# Design review: a nanobody against a DUF4258 domain-containing protein

## The starting design

The target is a DUF4258 domain-containing protein from Gammaproteobacteria; the sequence may be one domain of it. Every structure and every binding effect described here is a computer prediction, and nothing has been measured.

Target sequence: MKKNNPQGTVVFTLSEYTARKIINDLAENHTDRIRWSKHIKERMLERGVTTGQVLALLKSKRSVFREGPYLEINGDWKFNIKGMAAGSIIELSVAIKNHNDNPTSILITVWVH

The binder is a nanobody, numbered sequentially along the chain shown.

Starting binder sequence: QVQLQESGGGLVQAGGSLRLSCAASGNIFSINDGGWYRQAPGKEREFVASIDSNGRTDYADSVKGRFTISRDNAKNTVYLQMNSLKPEDTAVYYCAVRPTLRDTRYRGTIYWGQGTQVTVSS

Backbone model:
Amino acid sequence: MKKNNPQGTVVFTLSEYTARKIINDLAENHTDRIRWSKHIKERMLERGVTTGQVLALLKSKRSVFREGPYLEINGDWKFNIKGMAAGSIIELSVAIKNHNDNPTSILITVWVH
Amino acid sequence: QVQLQESGGGLVQAGGSLRLSCAASGNIFSINDGGWYRQAPGKEREFVASIDSNGRTDYADSVKGRFTISRDNAKNTVYLQMNSLKPEDTAVYYCAVRPTLRDTRYRGTIYWGQGTQVTVSS
Repeated sequence: MKKNNPQGTVVFTLSEYTARKIINDLAENHTDRIRWSKHIKERMLERGVTTGQVLALLKSKRSVFREGPYLEINGDWKFNIKGMAAGSIIELSVAIKNHNDNPTSILITVWVH
Repeated sequence: QVQLQESGGGLVQAGGSLRLSCAASGNIFSINDGGWYRQAPGKEREFVASIDSNGRTDYADSVKGRFTISRDNAKNTVYLQMNSLKPEDTAVYYCAVRPTLRDTRYRGTIYWGQGTQVTVSS
């Protein structure tokens, strides 16, 4: 089992295309594998962002990568995506765990532009 | 670009404690996330702990409840408080940092420390 050095291989570069496919699929078909951090829930309340807007951005094929995907210290792939959702431009910070094998995501934070 | 200075390692008896520090310097705006890996003789490097820009932490199962990772953003420093040390914690501990840099060509790069030896005697 290869869990001790996820950052050390060239095969670990996650493309924007693949990252989008993963979050599109999670939001369309596997919402039970999307985890909502305490932090994003707090930001959503503060900034008036709904669950529906976040899911719409995750489903979007037109979202724009603002940062990443980058390999995090713990082996997760993190990125920021931005786009229009229900009349607002929002940006999400997302991490993907196990991108090659039953991926899960954690939604880290959100802000409004 | 970025240099990491690790400190706090050494020899300690089982049941003891050590605090590791990792200070990032150079052409850096901030630490985005940081963490620690370790490598014992004859074994592969393994994940120990990480902390992200929001303070969210992650730990290897073998250290949960004994180790605490923290950060000081003003000092661009990551800490690992290691309590209840066991001989199997003996390893070289490597700091890892993914900084926020001015130069976008290097965004997402993880920088590694030189390693600090931790030896836990029984």

The modelled binder centers on a target strand ending in Tyr70, Leu71 and Glu72, and on the loop that follows, Ile73 and Asn74. Ile73 is the hub: binder residues Asp33 (CDR1), Tyr37 (framework), Ser50 (CDR2), and Ala96 and Ile110 (both CDR3) all touch it. The side chains of Asp33 and Tyr37 also hydrogen-bond to its backbone. Asp58 (CDR2) hydrogen-bonds to target Asn74, which framework Phe47 also contacts, while Arg98 (CDR3) lies against target Tyr70. One feature looks uncomfortable: binder Asp33 and Asp52 both sit near target Glu72, placing negative charges together.

Each trial below is compared with the parent, meaning the best design so far.

## Trial 1: p.Tyr106Thr

This CDR3 mutation is predicted to be strongly beneficial, and the design becomes the new parent. Neither Tyr106 nor Thr106 holds a steady contact with the target, so the gain has no direct explanation at this position. The binder does settle differently. Its Asn32 now hydrogen-bonds to target Tyr70, Arg107 rests against Glu67, and Trp112 reaches Asn4. A smaller side chain may permit that shift, but this is only an inference.

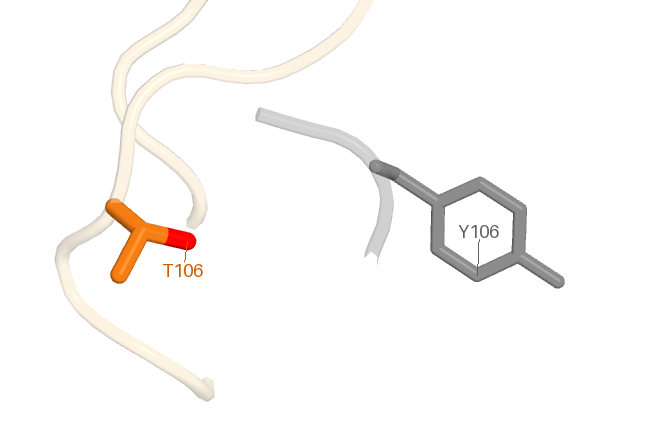
In this and later close-ups the old side chain is gray, the new one orange and target residues blue; here p.Tyr106Thr is shown with the old binder laid onto the new pose, and no target residue is close enough to be drawn. Throughout, dashed lines are the polar contacts of just the one model drawn; only those that persist from model to model count as bonds in the text.

## Trial 2: p.Asp33Gly + p.Ala96Asn

Computed binding goes down sharply, and the parent stays. In the parent, Asp33 touches Ile73 and hydrogen-bonds to its backbone, while Ala96 adds a small nonpolar contact to the same residue. With both changed, the model finds no reliable placement for the binder. Glycine removes a side chain and asparagine brings polarity to a nonpolar contact, but the pair cannot be separated.

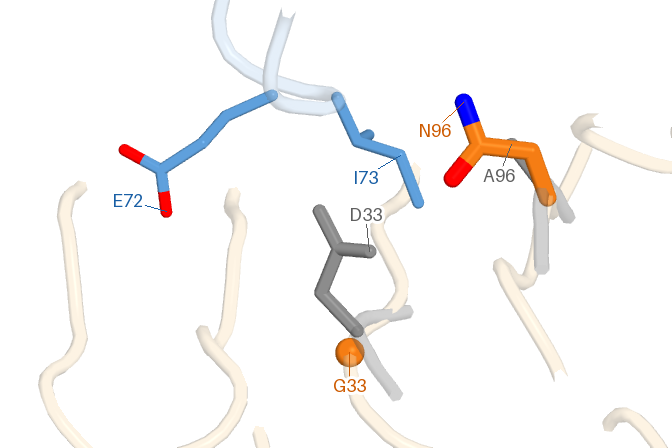
p.Asp33Gly + p.Ala96Asn, laid onto the earlier design's pose, near target Glu72 and Ile73.

## Trial 3: p.Arg56Leu

The mutation is predicted to be neutral, and the parent is kept. Arg56, in CDR2, forms a salt bridge with target Glu72 and lies against Ile108. Leu56 gives up the charge pairing and only grazes Ile106 and Ile108. Contacts from Asn32 to Tyr70 and from Arg107 to Glu67 also disappear. The contacts alone would suggest a loss, so they do not explain this result.

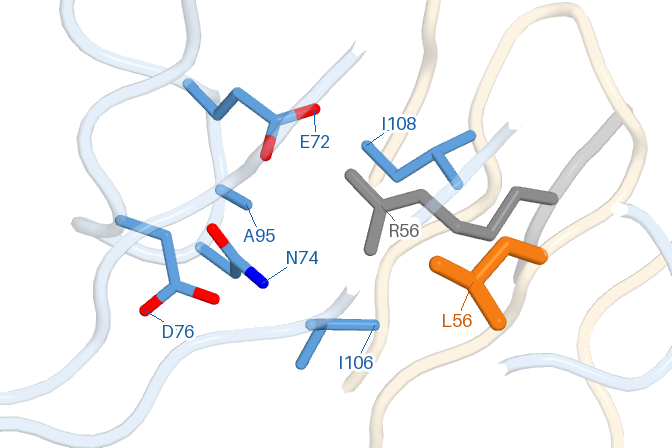
p.Arg56Leu, with target Glu72, Asn74, Asp76, Ala95, Ile106 and Ile108.

## Trial 4: p.Asp52Glu

This variant is predicted to bind more weakly than the parent, which remains in place. Asp52 in CDR2 has a salt bridge with target Lys78 but lies near the like-charged Glu72. Glu52 keeps both features. What disappears is elsewhere: the Asn32 bond to Tyr70, the Asp33 bond to the Ile73 backbone, and the Arg107 contact with Glu67. The longer acid may disturb its surroundings without curing the charge clash.

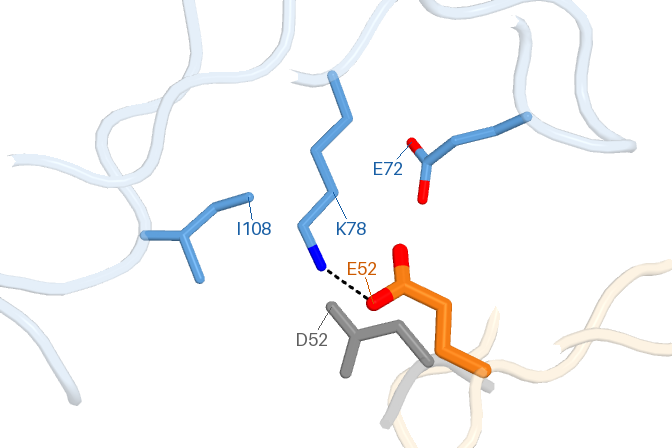
p.Asp52Glu, with target Glu72, Lys78 and Ile108.

## Trial 5: p.Asn54Tyr

Computed binding goes up, and this design becomes the new parent. Asn54, in CDR2, makes only faint contact with target Lys78, Ile108 and Thr109. Tyr54 lies firmly against Ile108 and Thr109. A large aromatic ring plausibly covers this partly nonpolar strand surface better than a small polar side chain does.

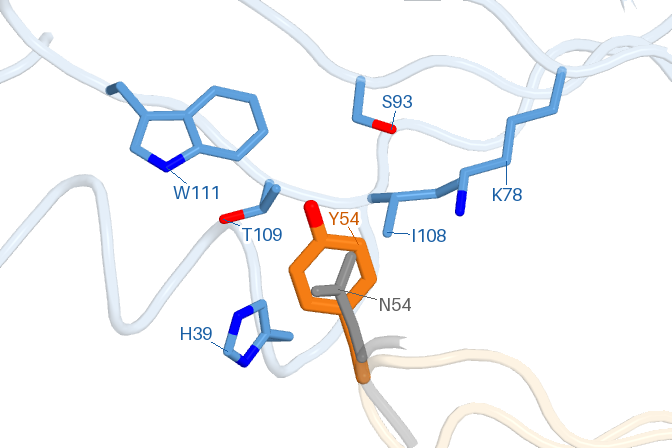
p.Asn54Tyr, with target His39, Lys78, Ser93, Ile108, Thr109 and Trp111.

## Trial 6: p.Arg56Leu + p.Asp58Leu

The pair is predicted to be strongly deleterious, so the parent carries on. Leu56 loses the salt bridge with Glu72 and retains a slight touch on Ile106. Asp58 is the busier residue: it hydrogen-bonds to Asn74 and forms a salt bridge with Lys97, despite lying near the like-charged Asp76. Leu58 still touches Asn74 but can make neither polar interaction. That loss is a likely contributor, though this trial cannot divide the blame.

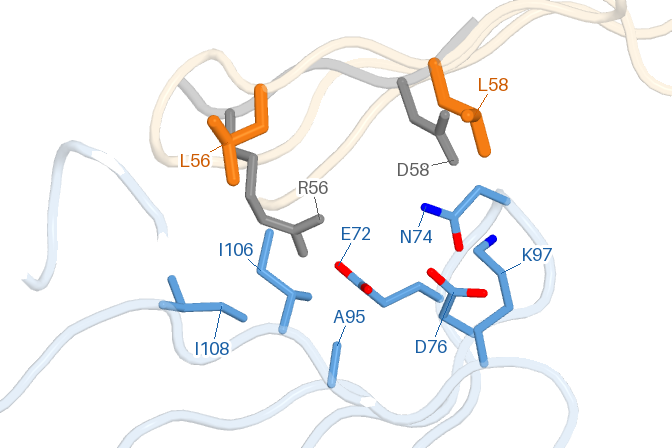
p.Arg56Leu + p.Asp58Leu, with target Glu72, Asn74, Asp76, Ala95, Lys97, Ile106 and Ile108.

## Trial 7: p.Asp33Met + p.Arg56His

Predicted binding is about level with the parent, which is retained. Met33 gives up the bond to the Ile73 backbone but touches Glu72, Ile73 and Asn74, while His56 loses every steady contact Arg56 had. Binder Arg98 gains a salt bridge with Glu72, and Tyr54 reaches His39. Against that, Asn32 loses its bond to Tyr70 and Ser50 its contact with Ile73. Gains and losses may offset each other.

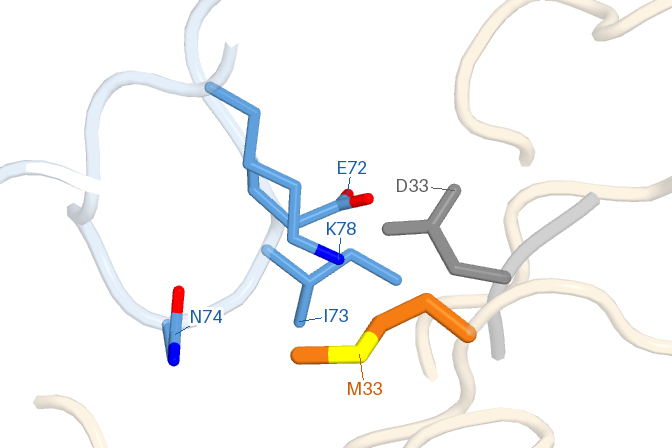
p.Asp33Met from this pair, with target Glu72, Ile73, Asn74 and Lys78.

## Trial 8: p.Arg107Leu

This CDR3 mutation is predicted to be neutral, leaving the parent unchanged. Arg107 pairs with target Glu67 and lies against Tyr70. Leu107 cannot form the salt bridge but keeps the Tyr70 contact, which may be the more useful part of the interaction.

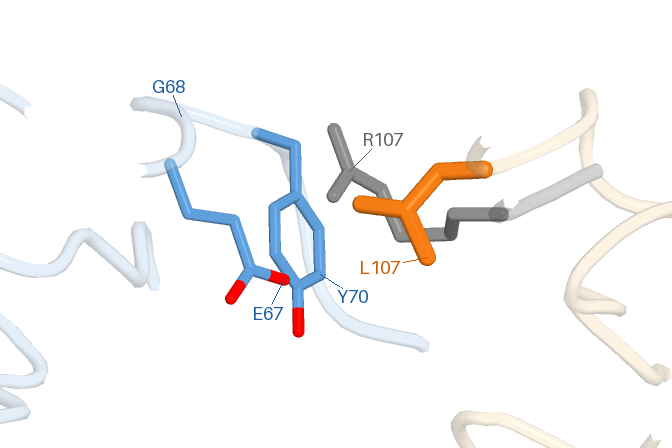
p.Arg107Leu, with target Glu67, Gly68 and Tyr70.

## Trial 9: p.Gly35Ser

A single small change, and computed binding falls heavily; the parent stays. Gly35, in CDR1, sits close to target Ile73 with only slight contact. With Ser35 the model no longer places the binder reliably. Even a small polar side chain may be unwelcome beside this central nonpolar residue.

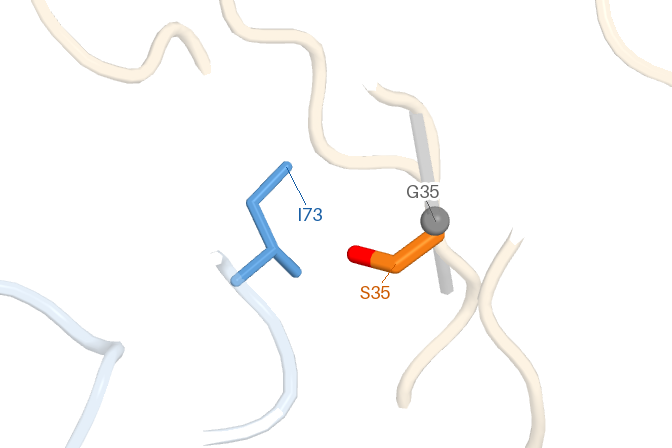
p.Gly35Ser, with target Ile73.

## Trial 10: p.Asp52Glu + p.Tyr54Trp

The double mutant is predicted to bind more weakly, and the parent is not replaced. Glu52 remains near the like-charged Glu72. Trp54 gives up Tyr54's contacts with Ile108 and Thr109 for a faint touch on Lys78, and Arg56 also loses Ile108. Size and aromaticity alone evidently do not secure the contact here, although the two mutations' effects cannot be separated.

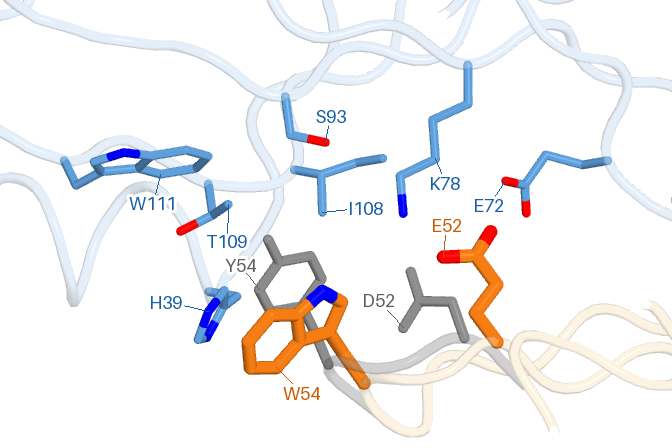
p.Asp52Glu + p.Tyr54Trp, with target His39, Glu72, Lys78, Ser93, Ile108, Thr109 and Trp111.

## Trial 11: p.Arg56Ser

Relative to the parent, which is kept, this variant is predicted to bind more weakly. Arg56 offers a salt bridge to Glu72 and contact with Ile108; Ser56 has no steady target contact. Asn32 and Ser50 also lose their contacts with Tyr70 and Ile73. Serine is probably too short and uncharged to replace what arginine supplies.

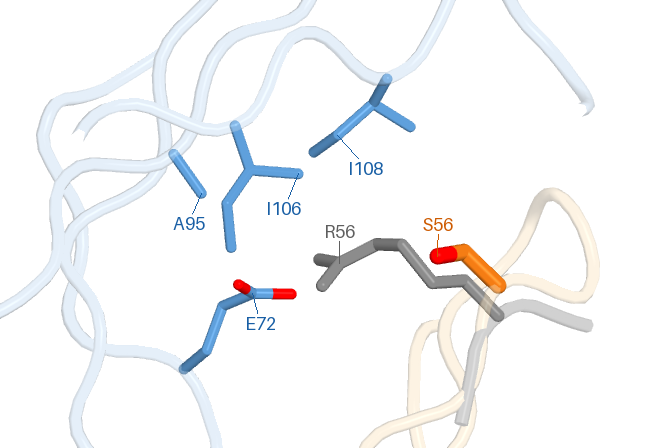
p.Arg56Ser, with target Glu72, Ala95, Ile106 and Ile108.

## Trial 12: p.Asp33Val + p.Asp103Glu

Together these mutations are predicted to be beneficial, and they are carried forward in a new parent. Val33 loses Asp33's bond to the Ile73 backbone but touches both Glu72 and Ile73. Position 103, in CDR3, has no steady target contact before or after. Elsewhere, Arg98 gains a salt bridge with Glu72 and Tyr54 reaches His39, while the Asn32 and Ser50 contacts with Tyr70 and Ile73 are lost. Removing a negative charge beside Glu72 is a plausible reason, but p.Asp103Glu has not been tested alone.

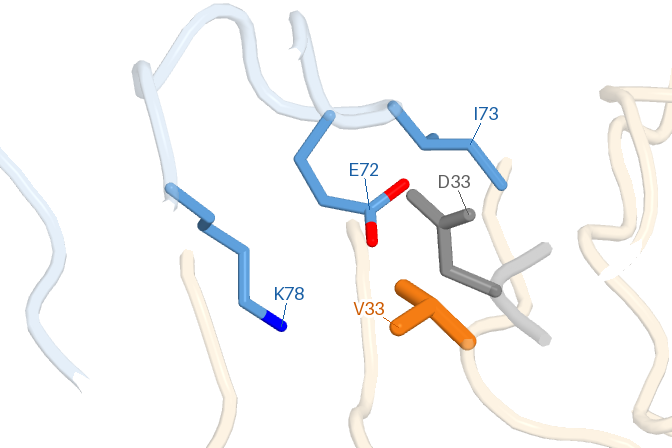
p.Asp33Val from this pair, with target Glu72, Ile73 and Lys78.

## Trial 13: p.Thr109Ile

The result is predicted to be neutral, and the parent stands. Binder residue 109, in CDR3, makes no steady target contact as either threonine or isoleucine, which fits the absence of a clear effect.

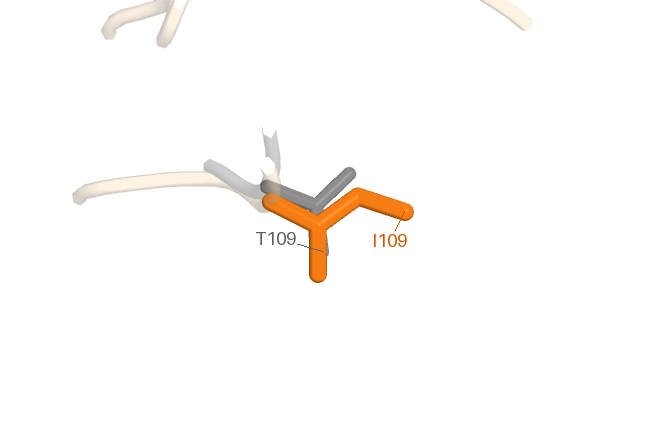
p.Thr109Ile, with no target residue close enough to be drawn.

## Trial 14: p.Asp58Leu

Taken alone, this mutation is predicted to be strongly deleterious, and the parent remains. Asp58 again hydrogen-bonds to Asn74 and pairs with Lys97, while Leu58 keeps only a contact with Asn74. The negative, polar side chain therefore appears to matter more than its proximity to Asp76 costs.

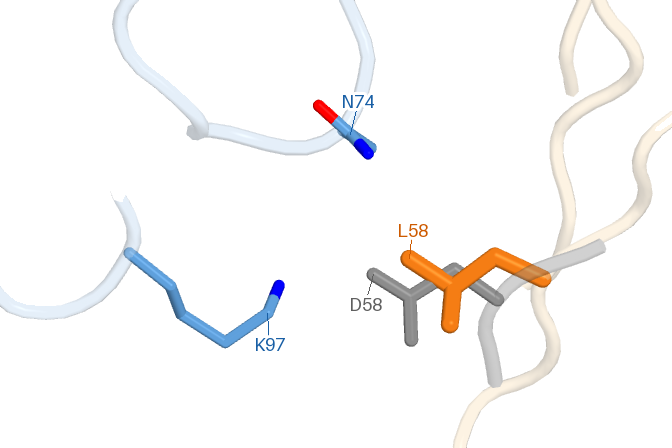
p.Asp58Leu, with target Asn74 and Lys97.

## Trial 15: p.Pro99Val + p.Arg102Ser

Computed binding goes down, so the parent is kept. Neither CDR3 position has a steady target contact before or after, yet the binder shifts. Arg105 gains a salt bridge with Glu91 and contact with Trp111, while Ile110 leaves Ile73. Losing that nonpolar contact may outweigh the new ones, but neither mutation can be singled out.

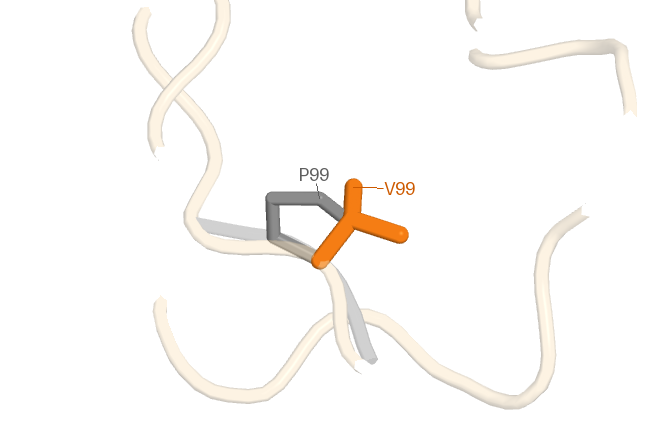
p.Pro99Val from this pair, with no target residue close enough to be drawn.

## Trial 16: p.Arg98Lys

Despite conserving the charge, this mutation is predicted to be strongly deleterious, and the parent remains the best design. Arg98, in CDR3, touches Tyr70 and Glu72, hydrogen-bonds to the Leu71 backbone and forms a salt bridge with Glu72. Lys98 retains only the salt bridge. Positive charge alone seems insufficient here.

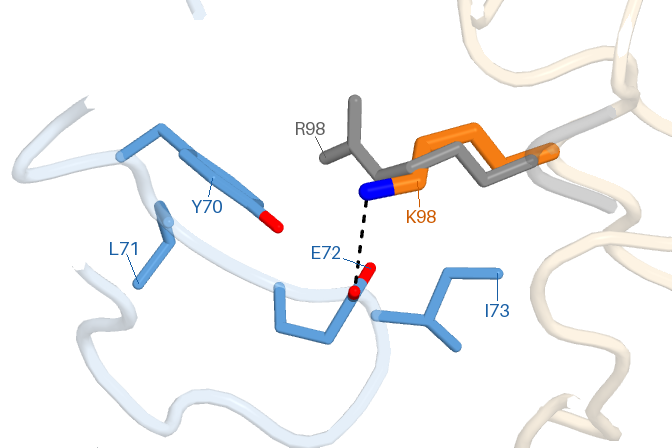
p.Arg98Lys, with target Tyr70, Leu71, Glu72 and Ile73.

## The final design

The overall best is the design from Trial 12, carrying p.Asp33Val + p.Asn54Tyr + p.Asp103Glu + p.Tyr106Thr. It is predicted to bind far more tightly than the starting design.

Final binder sequence: QVQLQESGGGLVQAGGSLRLSCAASGNIFSINVGGWYRQAPGKEREFVASIDSYGRTDYADSVKGRFTISRDNAKNTVYLQMNSLKPEDTAVYYCAVRPTLRETRTRGTIYWGQGTQVTVSS

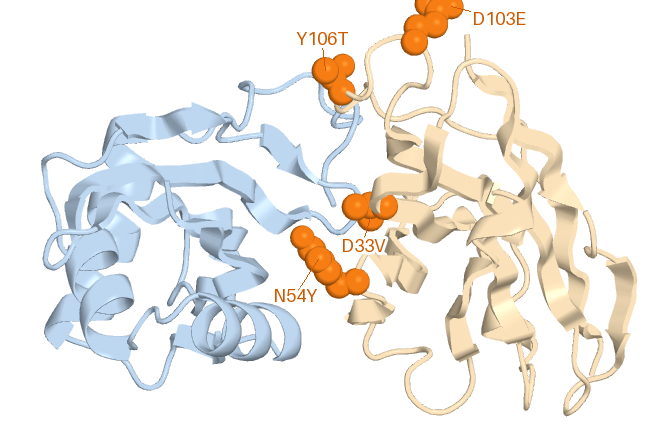
The whole final complex, with the target pale blue, the binder pale orange, and the side chains that differ from the start as orange spheres.

## What this target wants from a binder

The predictions favor a compact, largely nonpolar group around target Ile73: Val33, Tyr37, Ala96 and Ile110, with Gly35 left bare. The case for valine at 33 is shared with p.Asp103Glu, and methionine came out level alongside p.Arg56His.

Around this center, two binder side chains look hard to replace. Arg98 serves Tyr70, Leu71 and Glu72 together, and lysine does not substitute. Asp58 serves Asn74 and Lys97, and leucine fails there. At position 54, tyrosine is favored for covering Ile108 and reaching His39; tryptophan did worse, though only alongside p.Asp52Glu.

Other positions are more tolerant. Arg107 can become leucine without a predicted cost. Arg56 gave mixed results: leucine was neutral in an earlier parent, serine was worse in a later one. Avoid lengthening Asp52 to glutamate near Glu72, and treat CDR3 residues that make no contact with care, because p.Tyr106Thr shows that they can still move predicted binding substantially.